# Minibinder design against a DUF3168 domain-containing protein

This site on the DUF3168 domain-containing protein posed a problem of mixed chemistry. A binder had to cover aromatic and aliphatic side chains on a helix and loop, then cross a sheet where acids and bases lay close together.

Target sequence: MNEDNIYALLSPLAEGRVYPYVAPLGSDGKPSVSPPWIIFSIVDDVSADVLCGQAESRVSVQVDVYATTITESRSLRDLALASLKQLNPTEVVKIPGYEPDYRLYRATLDFKVTP

Starting binder, with 80 residues and three helices: NEEEEELEELLKKLRKMNKEVRKFMRKYYKDEDGKKDGQKKYNKLRRFNFKKHGDIYQGYAKRWEKYLEKLAKKKEKEEQ

In silico complex, binder last:
Amino acid sequence: MNEDNIYALLSPLAEGRVYPYVAPLGSDGKPSVSPPWIIFSIVDDVSADVLCGQAESRVSVQVDVYATTITESRSLRDLALASLKQLNPTEVVKIPGYEPDYRLYRATLDFKVTP
Amino acid sequence: NEEEEELEELLKKLRKMNKEVRKFMRKYYKDEDGKKDGQKKYNKLRRFNFKKHGDIYQGYAKRWEKYLEKLAKKKEKEEQ
Repeated sequence: MNEDNIYALLSPLAEGRVYPYVAPLGSDGKPSVSPPWIIFSIVDDVSADVLCGQAESRVSVQVDVYATTITESRSLRDLALASLKQLNPTEVVKIPGYEPDYRLYRATLDFKVTP
Repeated sequence: NEEEEELEELLKKLRKMNKEVRKFMRKYYKDEDGKKDGQKKYNKLRRFNFKKHGDIYQGYAKRWEKYLEKLAKKKEKEEQ
């Protein structure tokens, strides 16, 4: 499971404004796309295997939805989770937020996937 | 294929760089209501990570766009 797989699942959302790690940046160093947009990232997570010497590597995925309203950001985050269900996400965490640099609401989704 | 190898190396760096931000998030956020002080710290960590490694993030974004263009052209040729 990699960025290509996540992109393919999420790309129908936000009119295709779906990007890994960072939105496209303009010459001023700020995002050059209009909200809503979706950022996703993969975090390598060493297995939390507490009892044996075999560490199972688990992948963590973070999805950030940026939108002009709280309701839109959370609705689009829920659609993103639904689109990712075939990955069998576990330990799902939802974080509300606001990004002052963009003046946008942010709804974050974080989950783990066993590869 | 040198461009795909460069992209892979950048992805490994990006995956490691986000680790501390994620650890903080999972430690202090477990639900929709999020804690106000935790949100300020989380936002600071995200901004610091992005600013500290801005060249890596921008380099990756440019390579990712080229990669997607190549994938689209490859799929187009395979369908012909």

All structures and binding effects described here were computed, and none was measured. Mutations refer to the binder, and target residues are identified as such. The parent sequence means the best design at the time.

## 1. p.Arg46Leu and p.Phe50Ile

This pair in helix 2 improved predicted binding and was carried forward. Arg46 had formed a salt bridge with target Asp64 and a hydrogen bond with target Tyr66, but lay near target Arg106. Leu46 only grazed the site, while Ile50 kept the contact with target Val22 and added target Leu25. Less repulsion or broader packing could have accounted for the gain.

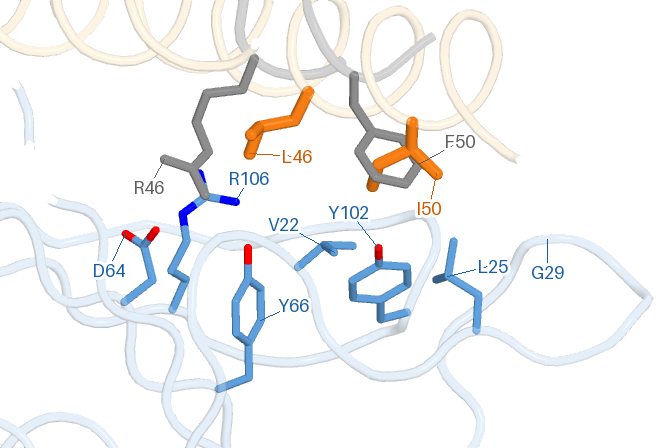
Mutations p.Arg46Leu and p.Phe50Ile, with old side chains gray, new ones orange, and target residues including Val22, Leu25, Asp64 and Arg106 blue. These views use one predicted model apiece and draw its polar contacts as dashes; the description keeps to bonds found in a majority of the models.

## 2. p.Arg22Met, p.Tyr29Arg, p.Glu32Pro and p.Gln39Asp

This variant was inferior by the score. In the parent sequence, Arg22 paired with target Asp64, Tyr29 lay against target Val93 and Ile95, and Gln39 hydrogen-bonded to target Pro96 and Arg106. Loop residue Glu32 had no lasting partner. The variant could not be placed reliably, leaving its contacts unknown.

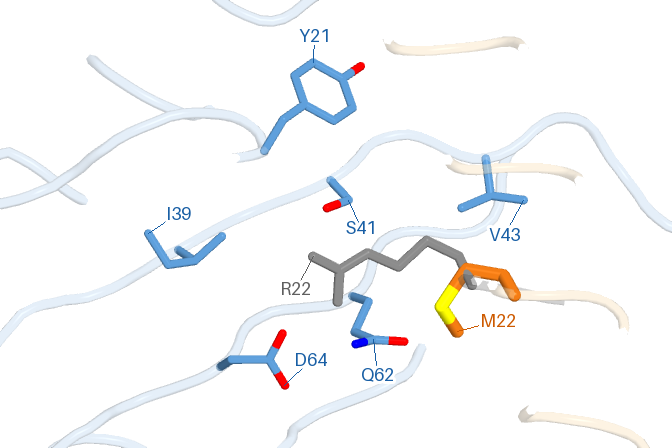
Mutation p.Arg22Met with target Ser41, Val43, Gln62 and Asp64.

## 3. p.Arg22Met

Alone, this helix 1 mutation was predicted to be strongly deleterious, and again no dependable binding geometry emerged. Methionine could reproduce neither the salt bridge to target Asp64 nor the hydrogen bond to target Ser41, suggesting that this parent sequence relied on a polar anchor to the sheet.

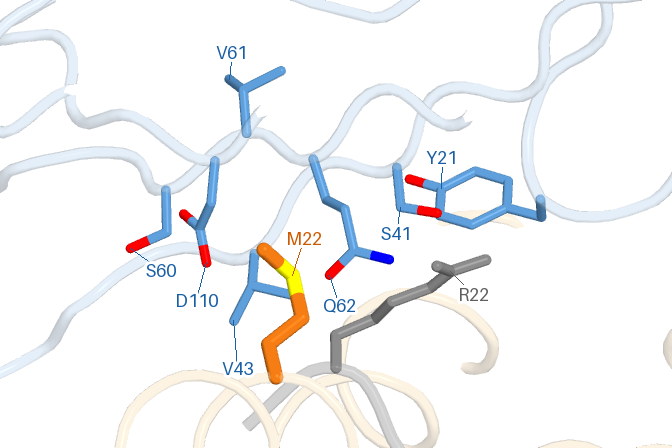
Mutation p.Arg22Met with target Ser41, Val43, Ser60 and Gln62.

## 4. p.Gln39Glu

Predicted binding was essentially unchanged, and the mutation was not kept. Gln39 had hydrogen-bonded to target Arg106 and the backbone of target Pro96. Glu39 instead rested on target Gly97 and bonded to the backbone of target Tyr98, apparently an even trade.

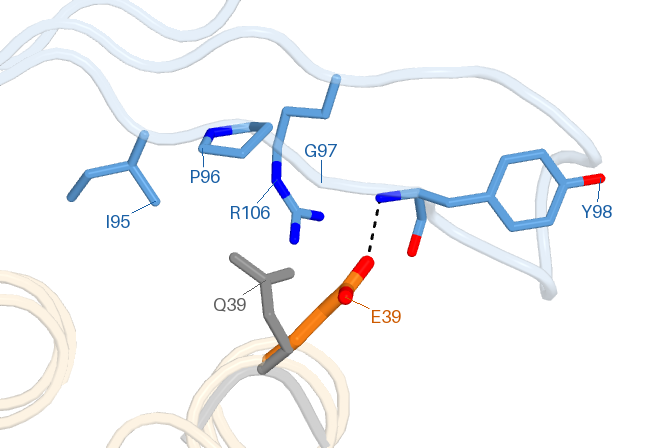
Mutation p.Gln39Glu with target Pro96, Gly97, Tyr98 and Arg106.

## 5. p.Arg15His, p.Gln58Leu and p.Trp64Ile

These mutations were predicted to destabilize the complex severely. Arg15 had engaged target Glu3, Tyr21 and Ile42, Gln58 had bonded to the backbone of target Gly26, and Trp64 had covered target Tyr7 and Pro20. The replacements gave up charge, hydrogen bonding and aromatic surface, but the variant's placement was too uncertain to trace the effects.

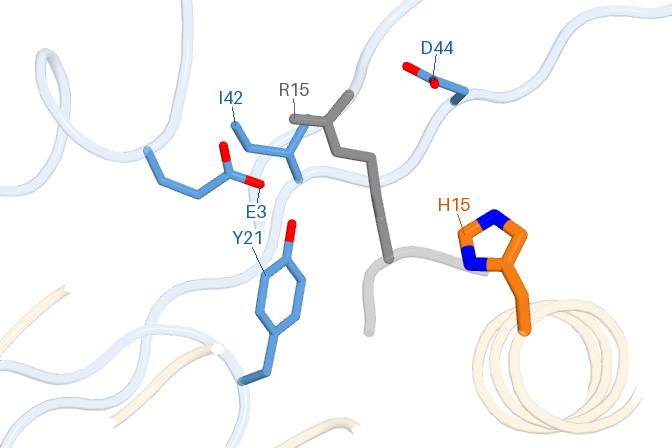
Mutation p.Arg15His, overlaid on the parent's pose, with target Glu3, Tyr21 and Ile42.

## 6. p.Leu11Phe, p.Gln39Glu and p.Tyr67His

The combination was superior by the score and became the parent sequence. Phe11 met target Glu3, Pro20 and Tyr21, as leucine had, and His67 preserved the hydrogen bond to target Asp4. Glu39 behaved as in variant 4. The phenyl ring may have filled its patch better, although this variant did not isolate it.

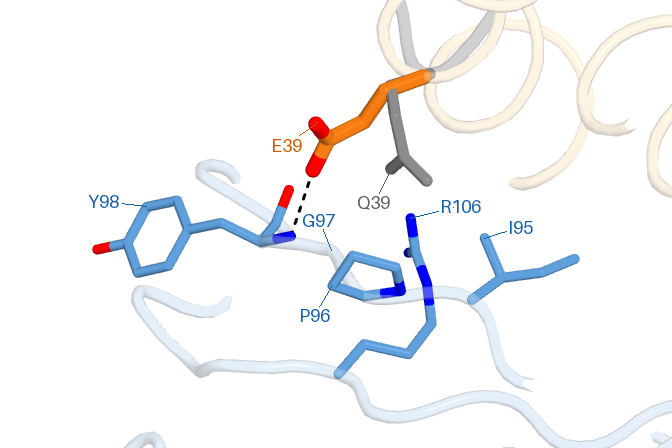
Mutation p.Gln39Glu with target Ile95, Gly97, Tyr98 and Arg106.

## 7. p.Met25Arg, p.Arg26Lys, p.Tyr29Arg and p.Tyr60Ala

Together these were predicted to be beneficial, and all were retained. Where Met25 had simply packed on the sheet, Arg25 hydrogen-bonded to target Gln62 and Thr108 and paired with target Asp64, albeit near target Arg106. Arg29 still touched target Ile95.

Lys26 lost arginine's links to target Asp45 and Ser60, and Ala60 lost tyrosine's contacts with target Pro20 and Val22. The new polar network plausibly outweighed those losses.

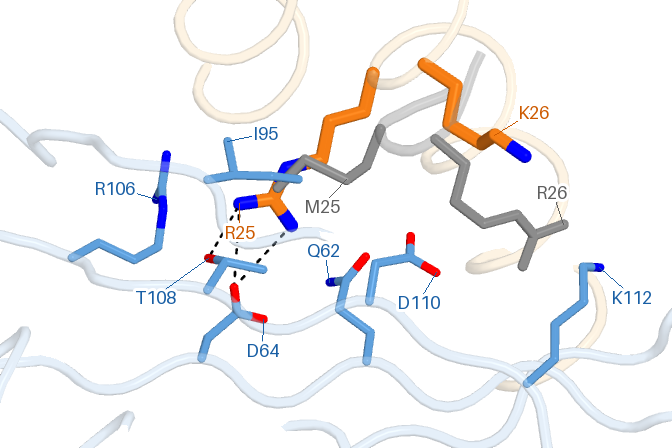
Mutations p.Met25Arg and p.Arg26Lys with target Gln62, Asp64, Thr108 and Asp110.

## 8. p.Glu39Phe

Predicted binding was sharply reduced. Glu39 had by now formed a salt bridge with target Arg106. Phenylalanine kept the packing on target Ile95 and added target Pro96, but that bridge vanished, as did the one from binder Arg25 to target Asp64. The acid may have helped balance the positive charge that Arg25 brought to this region.

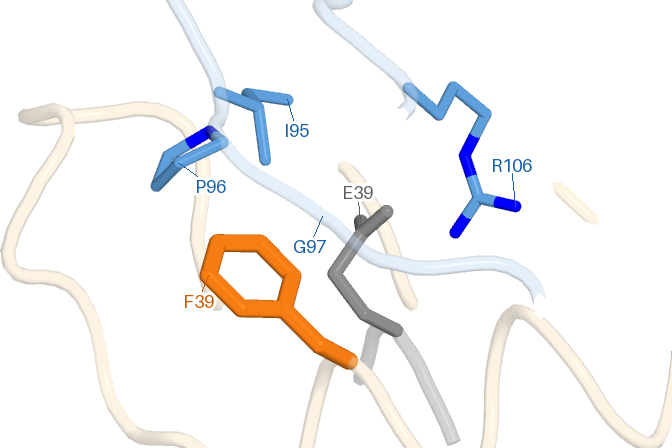
Mutation p.Glu39Phe with target Ile95, Pro96 and Arg106.

## 9. p.Arg22Ile and p.Arg25Gln

This helix 1 pair was inferior by the score. Ile22 packed on target Val43 and Gln62 but lacked the bonds that Arg22 then made to target Ser60 and Asp110. Gln25 kept only the hydrogen bond to target Gln62. Removing both salt bridges probably cost more than a new one from binder Arg29 to target Asp110 returned.

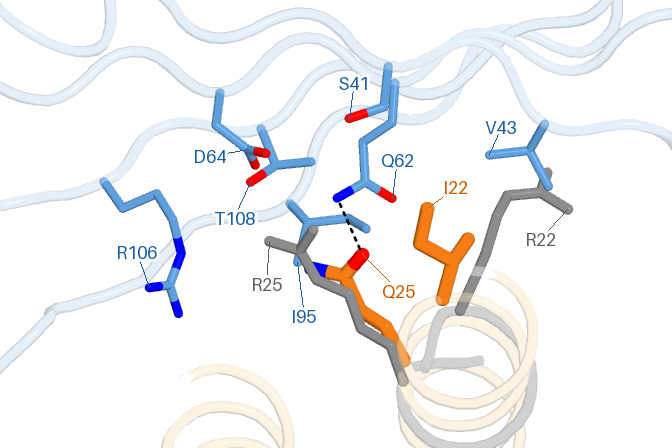
Mutations p.Arg22Ile and p.Arg25Gln with target Val43, Gln62, Asp64 and Thr108.

## 10. p.Arg25Val, p.Glu39Lys, p.Ala61Met and p.Leu68Ser

The set was predicted to be highly deleterious, and the binder shifted position. Val25 had no stable partner, and Lys39 could not pair with target Arg106. Met61 reached target Val22 and Pro24, while Ser68 stayed against target Tyr7. Disrupted charge pairing on the sheet was a likely cause, though no mutation could be singled out.

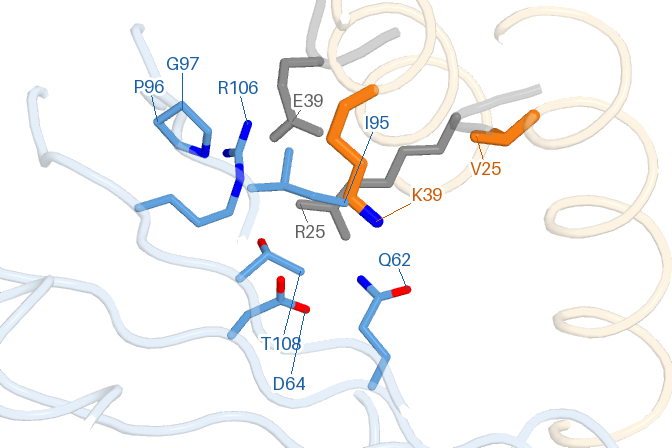
Mutations p.Arg25Val and p.Glu39Lys with target Asp64, Ile95 and Arg106.

## 11. p.Phe11Ile

This single mutation reduced predicted binding. Ile11 retained target Glu3 and Tyr21 but no longer reached target Pro20, suggesting that the broad ring covered this patch better than a smaller, branched side chain.

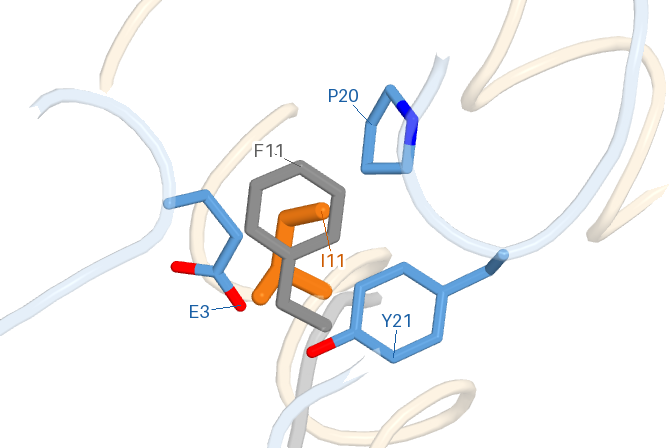
Mutation p.Phe11Ile with target Glu3, Pro20 and Tyr21.

## 12. p.Arg15Tyr, p.Tyr57Gln and p.Leu68Met

By the score, this variant was far inferior. Tyr15 moved onto target Ile42, Val43 and Asp44, giving up arginine's salt bridge to target Glu3 and hydrogen bond to target Tyr21. Gln57 and Met68 still met target Val22 and Tyr7, respectively. Position 15 was therefore the leading suspect, though poorer packing at the other two remained possible.

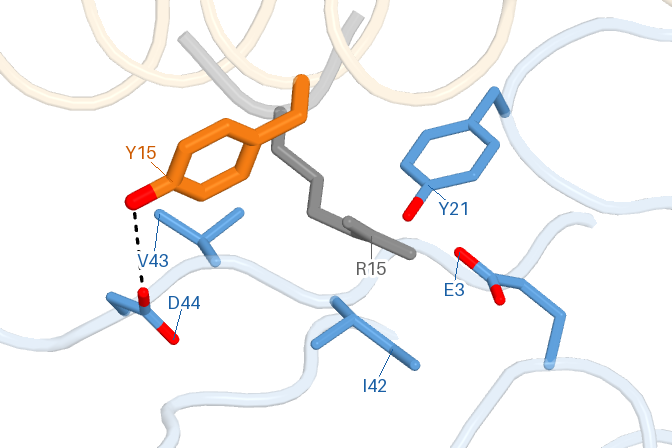
Mutation p.Arg15Tyr with target Glu3, Tyr21, Ile42 and Asp44.

## 13. p.Ala61Pro

Proline was predicted to stabilize the complex and entered the parent sequence. Ala61 in helix 3 had only brushed target Val22, whereas Pro61 lay against target Val22, Ala23 and Pro24. The ring's fit to this nonpolar loop apparently outweighed the usual cost of proline in a helix.

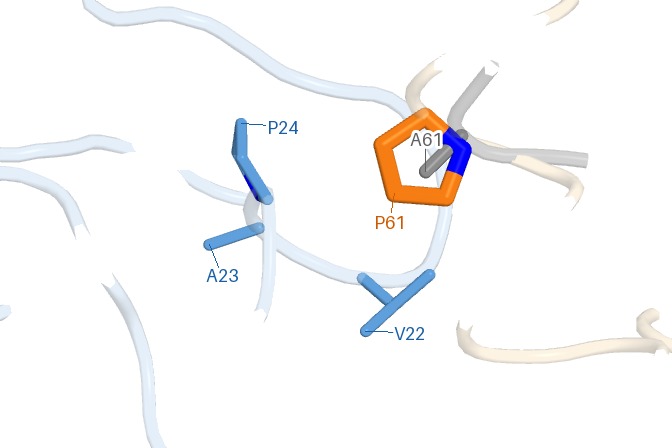
Mutation p.Ala61Pro with target Val22, Ala23 and Pro24.

## 14. p.Leu14Ile and p.Arg22Met

Predicted binding improved, and both mutations were kept. Ile14 remained on target Tyr21. Arg22 had paired with target Asp45 and Asp110 but sat near target Lys112. Met22 packed on target Val43 and Gln62, and binder Lys26 took over the bridge to target Asp110.

The contrast with variant 3 may have arisen because binder Arg25 now held target Asp64, freeing position 22 for packing. A contribution from Ile14 could not be excluded.

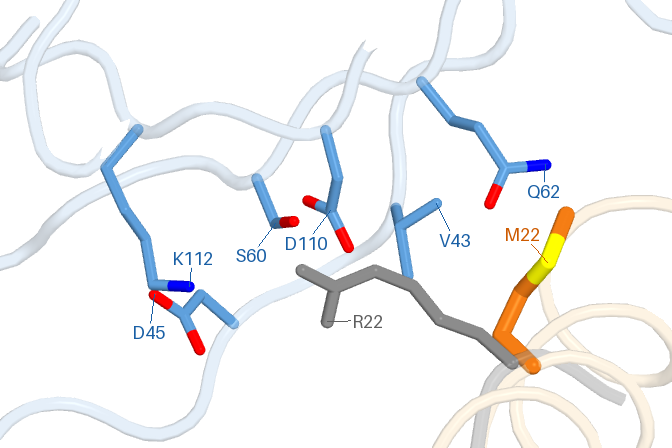
Mutation p.Arg22Met with target Val43, Gln62, Asp110 and Lys112.

## 15. p.Tyr57Phe and p.Trp64Phe

These helix 3 mutations were predicted to destabilize the complex greatly. Phe57 added a contact with target Tyr21, but Phe64 touched only target Pro20, where tryptophan had also spanned target Glu3 and Tyr7. The binder moved, and its Lys26 lost target Asp110. The larger indole may have helped hold the binder in register.

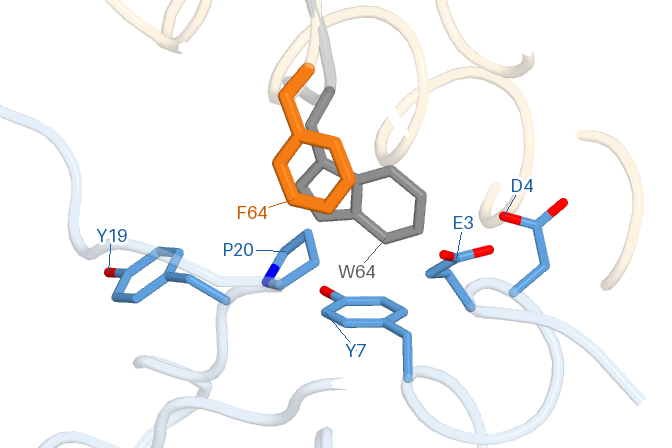
Mutation p.Trp64Phe with target Glu3, Tyr7 and Pro20.

## 16. p.Phe11Leu, p.Lys26Arg, p.Glu39Gly and p.Glu76Lys

Predicted binding was much reduced. Leu11 lost target Pro20, Arg26 lost the bridge to target Asp110, and Gly39 lost target Ile95 and Arg106. Position 76 had no persistent contact in either form. The losses at 11 and 39 echoed variants 11 and 8, and glycine may also have loosened helix 2.

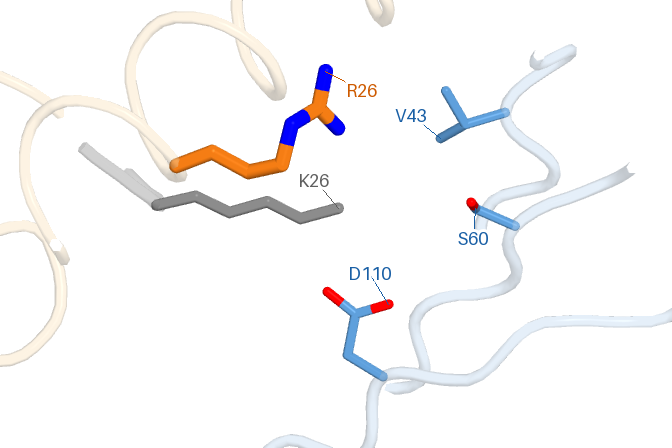
Mutation p.Lys26Arg with target Val43, Ser60 and Asp110.

## The resulting design and the site's preferences

Variant 14 was the best overall and far superior to the start by the score, with a confidently modelled interface. It combined the mutations of variants 1, 6, 7, 13 and 14.

Final sequence: NEEEEELEELFKKIRKMNKEVMKFRKKYRKDEDGKKDGEKKYNKLLRFNIKKHGDIYQGAPKRWEKHLEKLAKKKEKEEQ

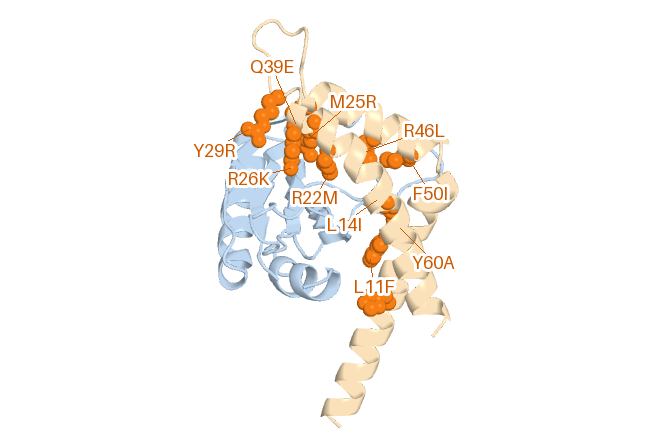
The final complex, with the target pale blue, the binder pale orange, and side chains that differ from the start as orange spheres.

Around target Tyr7 and Pro20 to Pro24, the predictions favored rings on the binder: phenylalanine at 11, proline at 61 and tryptophan at 64. They also favored arginine at 15, facing target Glu3 and Tyr21. Single mutations supported positions 11 and 61, while the case for 15 and 64 rested on combinations.

On the sheet, they favored complementary charges: binder Arg25 for target Asp64, binder Glu39 for target Arg106 and, less certainly, binder Lys26 for target Asp110. Methionine at 22 was favored only in a design where another arginine held target Asp64. The changes to avoid, by these predictions, were smaller side chains at 11 or 64, loss of arginine at 15, a nonpolar or basic residue at 39, and removal of the binder's only basic partner for target Asp64.